User: The target is a histidine phosphatase family protein: MAELLLVRHGQASFGAADYDKLSELGVEQSRALGRWWSSCQLQVDSLMAGTMRRHRETAEGAMIALPNPPELAIDGGFDEYDFQDVLLRYRPDFAEGGIMQRLVAEKSNPKQAFQELFSQATARWMGGRNDDEYEESWPQFRDRVVAALQRVLEDDSRRRTAVFTSGGPIGAAVQWVLGLDNEQMQSLNWVIANSSVTSIIYRPGQVSLSYFNNFAHLQQTSDRSFITYR

The starting design is an 88-residue minibinder: MLKVFRVKSLDEAVDVLEENVYDRDDLMFLEKFFDFYARVPGFGEADPDDDELFLELFLEDDDEDLDIYFYKNGIIEIYIEDNDDDDN

A model of the two together, with the target as the first chain:
Amino acid sequence: MAELLLVRHGQASFGAADYDKLSELGVEQSRALGRWWSSCQLQVDSLMAGTMRRHRETAEGAMIALPNPPELAIDGGFDEYDFQDVLLRYRPDFAEGGIMQRLVAEKSNPKQAFQELFSQATARWMGGRNDDEYEESWPQFRDRVVAALQRVLEDDSRRRTAVFTSGGPIGAAVQWVLGLDNEQMQSLNWVIANSSVTSIIYRPGQVSLSYFNNFAHLQQTSDRSFITYR
Amino acid sequence: MLKVFRVKSLDEAVDVLEENVYDRDDLMFLEKFFDFYARVPGFGEADPDDDELFLELFLEDDDEDLDIYFYKNGIIEIYIEDNDDDDN
Repeated sequence: MAELLLVRHGQASFGAADYDKLSELGVEQSRALGRWWSSCQLQVDSLMAGTMRRHRETAEGAMIALPNPPELAIDGGFDEYDFQDVLLRYRPDFAEGGIMQRLVAEKSNPKQAFQELFSQATARWMGGRNDDEYEESWPQFRDRVVAALQRVLEDDSRRRTAVFTSGGPIGAAVQWVLGLDNEQMQSLNWVIANSSVTSIIYRPGQVSLSYFNNFAHLQQTSDRSFITYR
Repeated sequence: MLKVFRVKSLDEAVDVLEENVYDRDDLMFLEKFFDFYARVPGFGEADPDDDELFLELFLEDDDEDLDIYFYKNGIIEIYIEDNDDDDN
């Protein structure tokens, strides 16, 4: 049996110069993960990341505490989807500004209004009736993630691969392993924590989800602010 | 008890909320809301000369009320009120 670890990137910064950079907390989450793996004597013999800066910075943070980390490989199949494109095809009026005022003013419950907007935009994207509108359709996104996943699963020379990625690819991977429908996948995706680990175990002809959304490395300090979802 | 914070960036605002908001569902929503807000087209350019209110976000909860004011000059004011009896 071999193991694939899918890691959601550490918390990203909203910083004015670079939205793809990890925050200070995101860097510490990444380092905590590497220390956790080292303390458990977890042997990682392959490291991969998507192309995004937050993916690579999370991998770099985790590698610090590993005693002999393998070289980091890049595979763009693990890149996140473009939610801005998904939103603007559903609500093109949002490109003109005033989005947030309209969102909160239209409903007495802004949490529900926001969740409905997000859910409806992604449901339209995944619905299959509008694929030609998007820069990347849901099937294109899903298929490239699954192809990247299968490249790892078909390489029987590795015992444990860690892949640093985003919530979207993790959701698609879990959907593929379990045969989930789109609604089930989305409900899991909503709760994936920054730097969390999802484990898939595999051998020829067999793939199983071992665990989902593990963040034990964040829980050691009792500081609840260390667990984040952005 | 009322806590009041005045900050000048989304990162500072989220840090305050992560340290002070008790309800985990509210905090998860706020983190996703701020991430979405930061990525919406046309957001991100503060006008330091414009002190007009841009947006108010109010959340009512059994344990606490949150009121967040976003100004066009980039200032964010956060009011967190702990409700001992019931949220209203």

Where do they meet?

Expert: All structures and binding effects here are inferred by computation rather than observed. The binder's first helix lies against target Phe14 and Arg230. Its second helix runs along a hydrophobic surface that includes target Phe83, Met100, Phe114 and Trp190, and also meets the target's C-terminal tail. A binder strand lies beside target Gln101.

User: Does E18Q make this a better binder?

Expert: Yes, it is predicted to. In the first helix, Glu18 hydrogen-bonds to target Gln11 and forms a salt bridge with target Arg230. Neutral Gln18 rests against target Ser225 instead, while binder Asp11 takes over the salt bridge, which may make the charge at 18 dispensable. This mutant becomes the current lead.

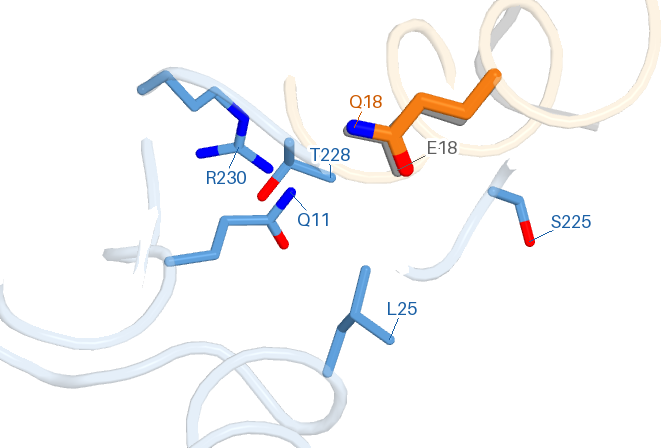
E18Q, with the old side chain gray, the new one orange, and target residues including Gln11, Ser225 and Arg230 blue. Throughout, dashed lines are the polar contacts of just the one model drawn; the text goes by what most predictions agree on, which may be fewer bonds.

User: What happens to binding in the M28I/K32Y mutant?

Expert: It likely stays put. In the second helix, Ile28 keeps methionine's contact with target Tyr229 and adds target Trp190 and Val191. Tyr32 still touches target Phe114 and Trp190. It loses lysine's hydrogen bonds to the target backbone, but also removes a positive charge near target Arg8. Gains and losses may cancel, and neither mutation is kept.

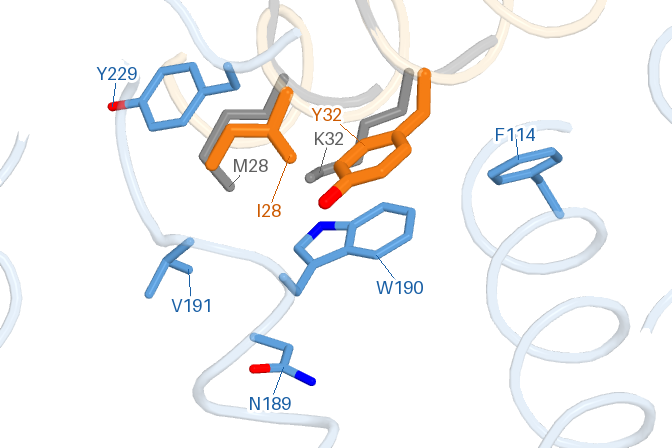
M28I/K32Y with target Phe114, Trp190, Val191 and Tyr229.

User: Consider F29W/K32I. Does it raise, lower or preserve binding?

Expert: It lowers predicted binding sharply. In the current lead, Phe29 sits against target Pro110, Lys111 and Phe114, and Lys32 bonds to the backbone of target Trp190 and Tyr229. The mutant cannot be placed reliably, so crowding by tryptophan and the loss of lysine's bonds are only possible causes.

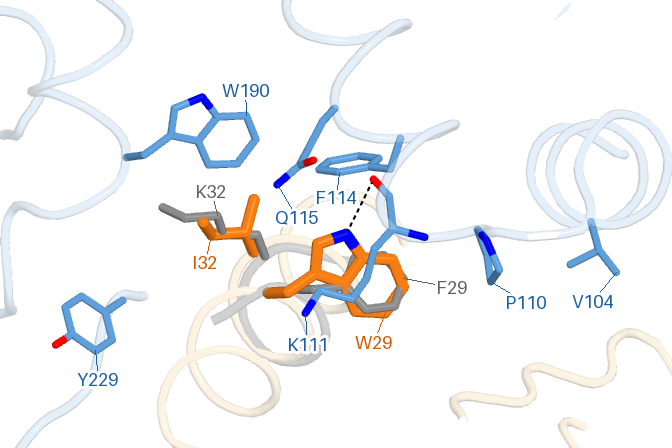
F29W/K32I with target Pro110, Lys111, Phe114 and Trp190.

User: Does E19P/V21I/Y37F weaken or strengthen binding?

Expert: It weakens it, by prediction. Binder position 19 loses its faint contact with the target, and Ile21 in the following loop lacks Val21's backbone hydrogen bond to target Arg224. Phe37 lies on target Met100, where tyrosine meets target Gln101. Proline may also disturb the first helix, but the effects cannot be separated.

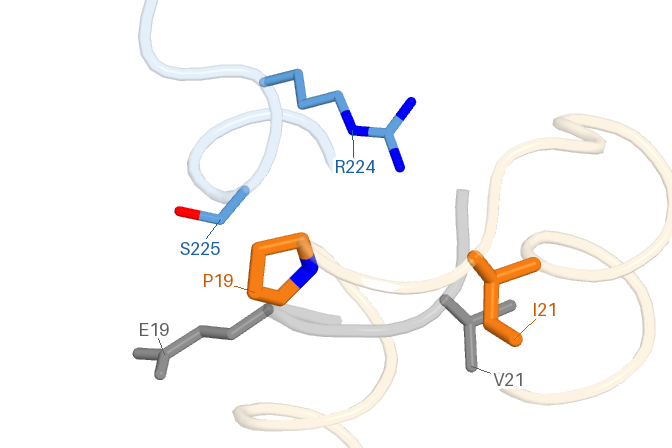
E19P/V21I with target Arg224 and Ser225.

User: If the binder carried E31R, would binding get stronger?

Expert: No, it is expected to weaken greatly. Glu31, in the second helix, nestles against target Thr228 and Arg230 and hydrogen-bonds to the backbone of target Tyr229. No dependable arrangement emerges for the mutant, but reversing the charge beside that arginine plausibly repels the tail.

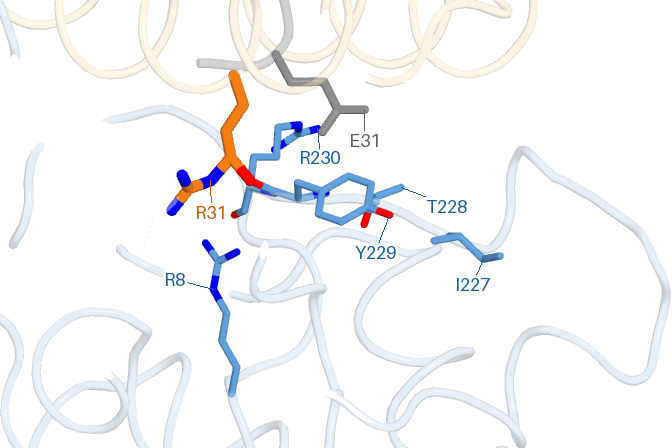
E31R with target Arg8, Thr228, Tyr229 and Arg230.

User: Does D35E/A38E/R39K improve the binder?

Expert: No, it is predicted to be much the same. Along the second helix, either acid at 35 only grazes the target. Glu38 keeps alanine's contact with target Phe14 and adds a hydrogen bond to the backbone of target Gly15. Arg39 sits near the like charge of target Arg54, whereas Lys39 brushes target Gln84. These apparent gains bring no clear benefit, so the current lead still carries only E18Q.

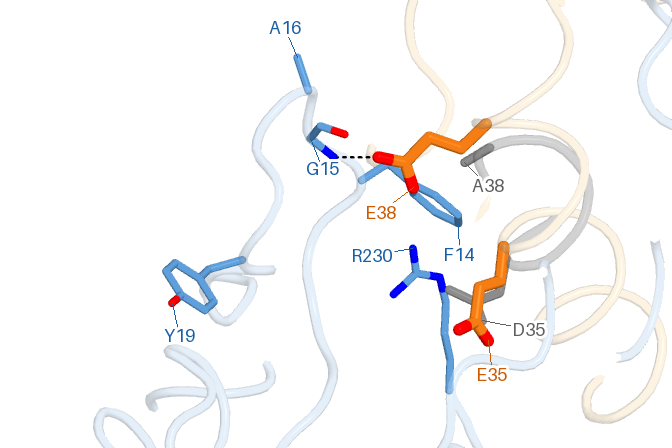
D35E/A38E with target Phe14, Gly15 and Arg230.

User: What happens to binding with D25W/F29D/F36V?

Expert: It likely drops steeply, and the mutant's placement is uncertain. In the current lead, Asp25 is peripheral, but Phe29 and Phe36 both contact target Phe114, with Phe36 also reaching target Phe83, Leu87 and Met100. Replacing these rings with a charge and a short branch probably strips away hydrophobic packing.

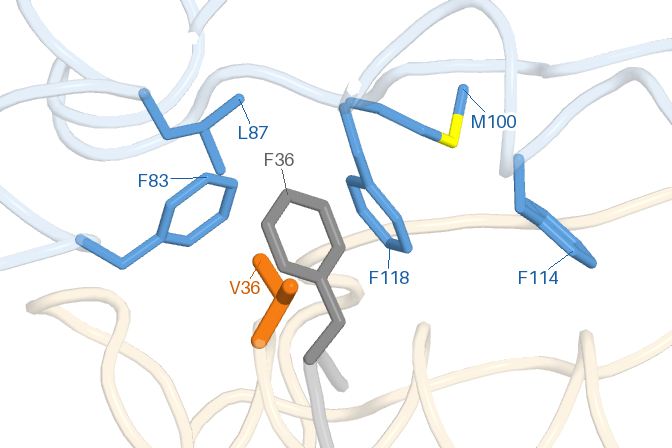
F36V with target Phe83, Leu87, Met100 and Phe114.

User: Consider M28I/F33Y/Y37L. Is binding raised, lowered or preserved?

Expert: Raised, in the prediction. Ile28 touches target Trp190 as well as Tyr229. Tyr33 stays on target Phe114 but trades target Gln101 and Val104 for Met100, while Leu37 gives up tyrosine's contact with target Gln101. Binder Asp25 gains a salt bridge with target Lys111. The helix may seat better overall, though no single mutation can take the credit. This becomes the current lead.

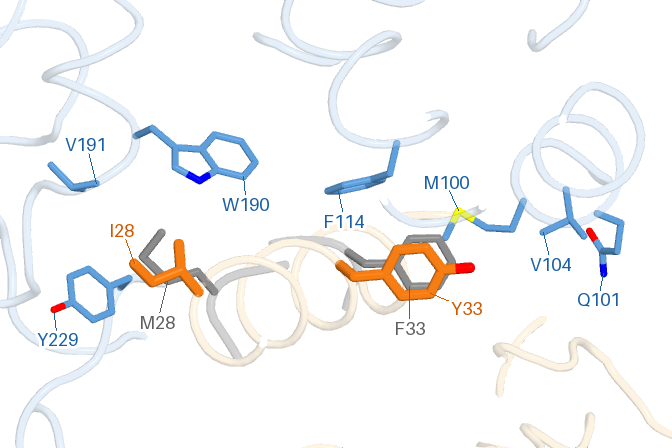
M28I/F33Y with target Met100, Phe114, Trp190 and Tyr229.

User: Does R39K alone weaken or strengthen binding?

Expert: Neither; modelled binding is steady. Arg39, at the end of the second helix, has no lasting target contact in the current lead, and Lys39 only skims target Gly15. Exchanging positive side chains at this edge seems to matter little, and Arg39 stays.

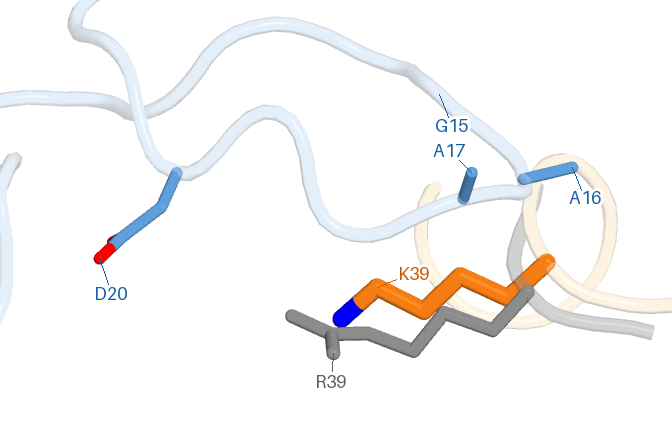
R39K with target Gly15, Ala16, Ala17 and Asp20.

User: If the binder carried F29W by itself, would it bind more strongly?

Expert: No, predicted binding weakens instead. Trp29 keeps phenylalanine's contacts with target Lys111 and Phe114, adds target Pro110 and Gln115, and hydrogen-bonds to the backbone of that lysine. The added contacts do not explain the loss; perhaps the larger ring fits less comfortably.

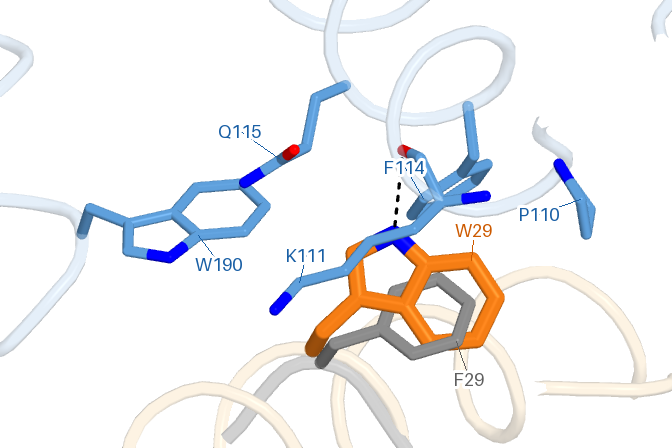
F29W with target Pro110, Lys111, Phe114 and Gln115.

User: Does F29L make it a better binder?

Expert: No, a worse one, as computed. Leu29 also keeps target Lys111 and Phe114 and adds target Gln115 and Trp190, but binder Asp25 loses its salt bridge. With larger and smaller replacements both falling short, this spot seems to prefer phenylalanine's shape.

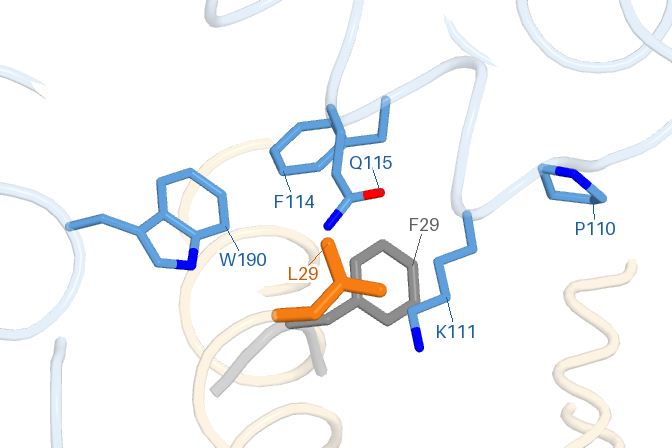
F29L with target Lys111, Phe114, Gln115 and Trp190.

User: What happens to binding in the D35E/L53V mutant?

Expert: It likely goes down. Either acid at 35 only brushes target Phe14 and Arg230, and binder loop position 53 has no persistent target contact before or after. Binder Lys32 loses its bond to the backbone of target Tyr229, but contacts at the mutated positions offer no explanation.

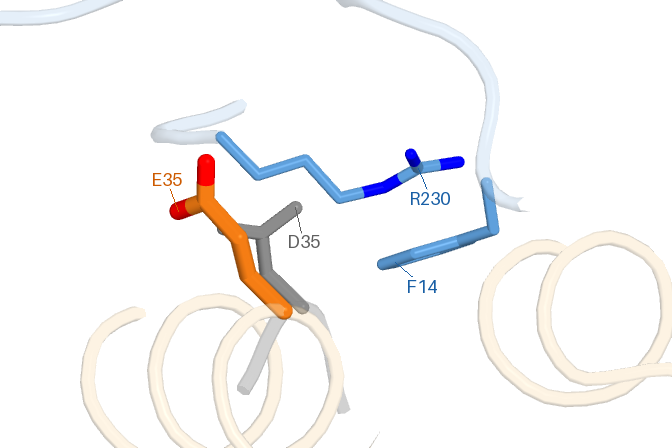
D35E with target Phe14 and Arg230.

User: Consider R39I. Does it raise, lower or preserve binding?

Expert: It is predicted to lower it. Ile39 gains contact with target Gln84, yet binder Lys32 again loses its bond to target Tyr229, and binder Phe36 leaves target Ile99. Since lysine is tolerated, this edge position may suit a flexible, charged side chain better than a branched, hydrophobic one.

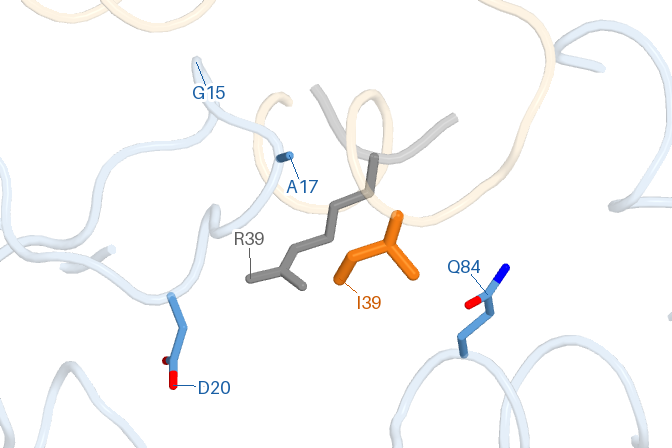
R39I with target Gly15, Asp20 and Gln84.

User: Does E31Y weaken or strengthen binding?

Expert: It weakens computed binding. Tyr31 still lies along the target's tail, but lacks glutamate's hydrogen bonds to the backbone of target Tyr229 and Arg230. Together with E31R, this suggests that the tail favors a carboxylate able to accept those bonds.

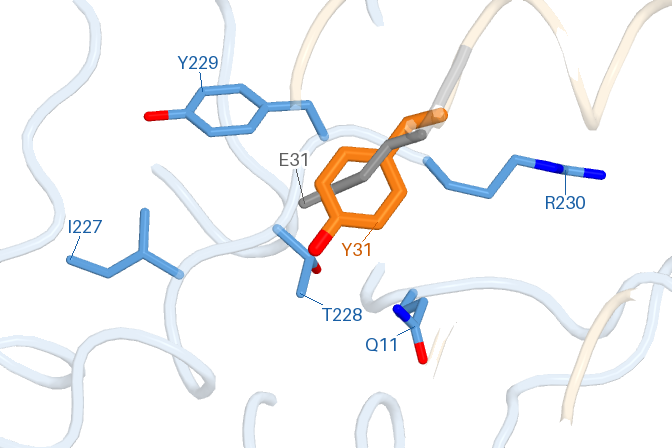
E31Y with target Thr228, Tyr229 and Arg230.

User: With N20E/K32F, would binding get stronger?

Expert: No, it is expected to weaken. Binder position 20 hardly reaches target Arg224 either way. Phe32 lies against target Phe114 and Trp190 but cannot make lysine's hydrogen bonds, and binder Tyr33 loses contact with target Met100 and Phe114. Tyrosine at 32 is tolerated in an earlier combination, so the cost may lie partly in displacing this neighbor.

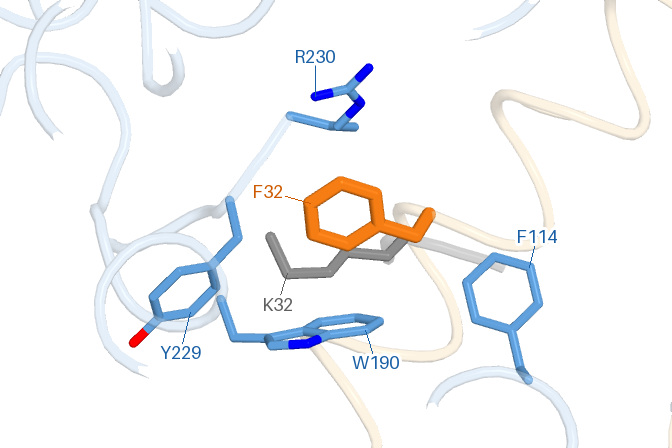
K32F with target Phe114, Trp190 and Tyr229.

User: Does F36M/V40L make this a better binder?

Expert: Yes, according to the prediction. Met36 keeps target Phe83, Met100 and Phe114, while giving up phenylalanine's contacts with target Leu87, Ile99 and Leu117. Just past the second helix, Leu40 reaches target Gln84 and Met100, where valine touches target Ile99. Flexible methionine and longer leucine may fit this surface better as a pair. This becomes the current lead.

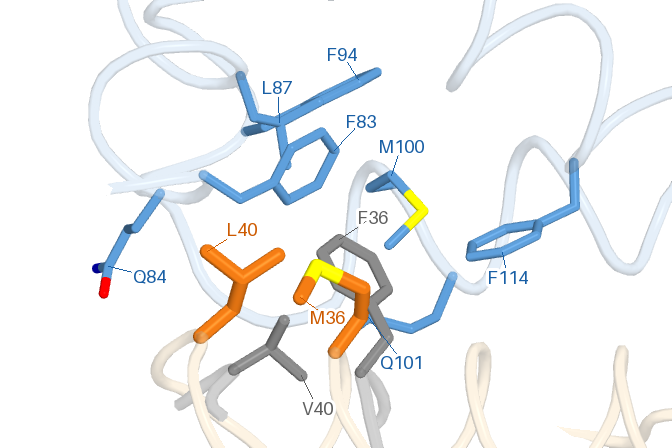
F36M/V40L with target Phe83, Gln84, Met100 and Phe114.

User: What happens to binding with I28P/F34N/L40M?

Expert: It likely falls a long way, with no trustworthy model of the complex. In the current lead, Ile28 contacts target Trp190 and Tyr229, Phe34 contacts target Phe14, and Leu40 contacts target Gln84 and Met100. Proline could distort the helix and asparagine removes an aromatic surface, but each mutation's share is unknown.

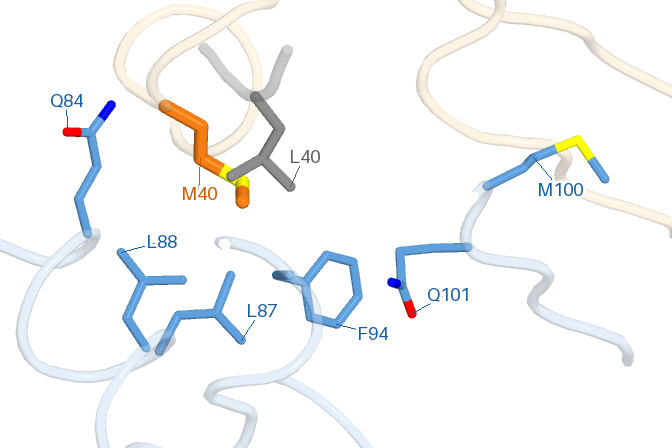
L40M with target Gln84, Leu87 and Met100.

User: Which design comes out best overall?

Expert: The one carrying E18Q/M28I/F33Y/F36M/Y37L/V40L, predicted to bind far better than the start: MLKVFRVKSLDEAVDVLQENVYDRDDLIFLEKYFDMLARLPGFGEADPDDDELFLELFLEDDDEDLDIYFYKNGIIEIYIEDNDDDDN

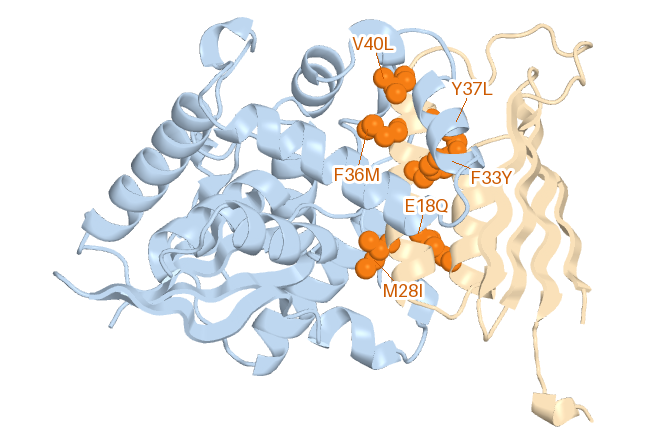
The final complex, with the target pale blue, the binder pale orange, and side chains that differ from the start as orange spheres.

User: What does this target want from a binder?

Expert: The predictions favor a second helix with a well-fitted hydrophobic face. Binder Phe29, Tyr33 and Met36 gather around target Phe114, binder Ile28 meets target Trp190, and binder Leu40 extends the face to target Met100. Of these, only Phe29 is tested alone. Binder Leu10, Val14, Phe34 and Ala38 supply another nonpolar patch around target Phe14.

At the target's C-terminal end, they favor neutral glutamine at binder position 18 and glutamate at 31, bonded to the tail's backbone. Binder Lys32 bonds to the backbone of target Trp190, though tyrosine is tolerated there alongside M28I. Binder position 39 accepts arginine or lysine.

They disfavor tryptophan or leucine at 29, arginine or tyrosine at 31, and isoleucine at 39. Combined mutants also caution against prolines in the helices and polar replacements for interface phenylalanines. Fit appears to matter more than added contacts: F29W touches more of the target, yet is predicted to bind less well.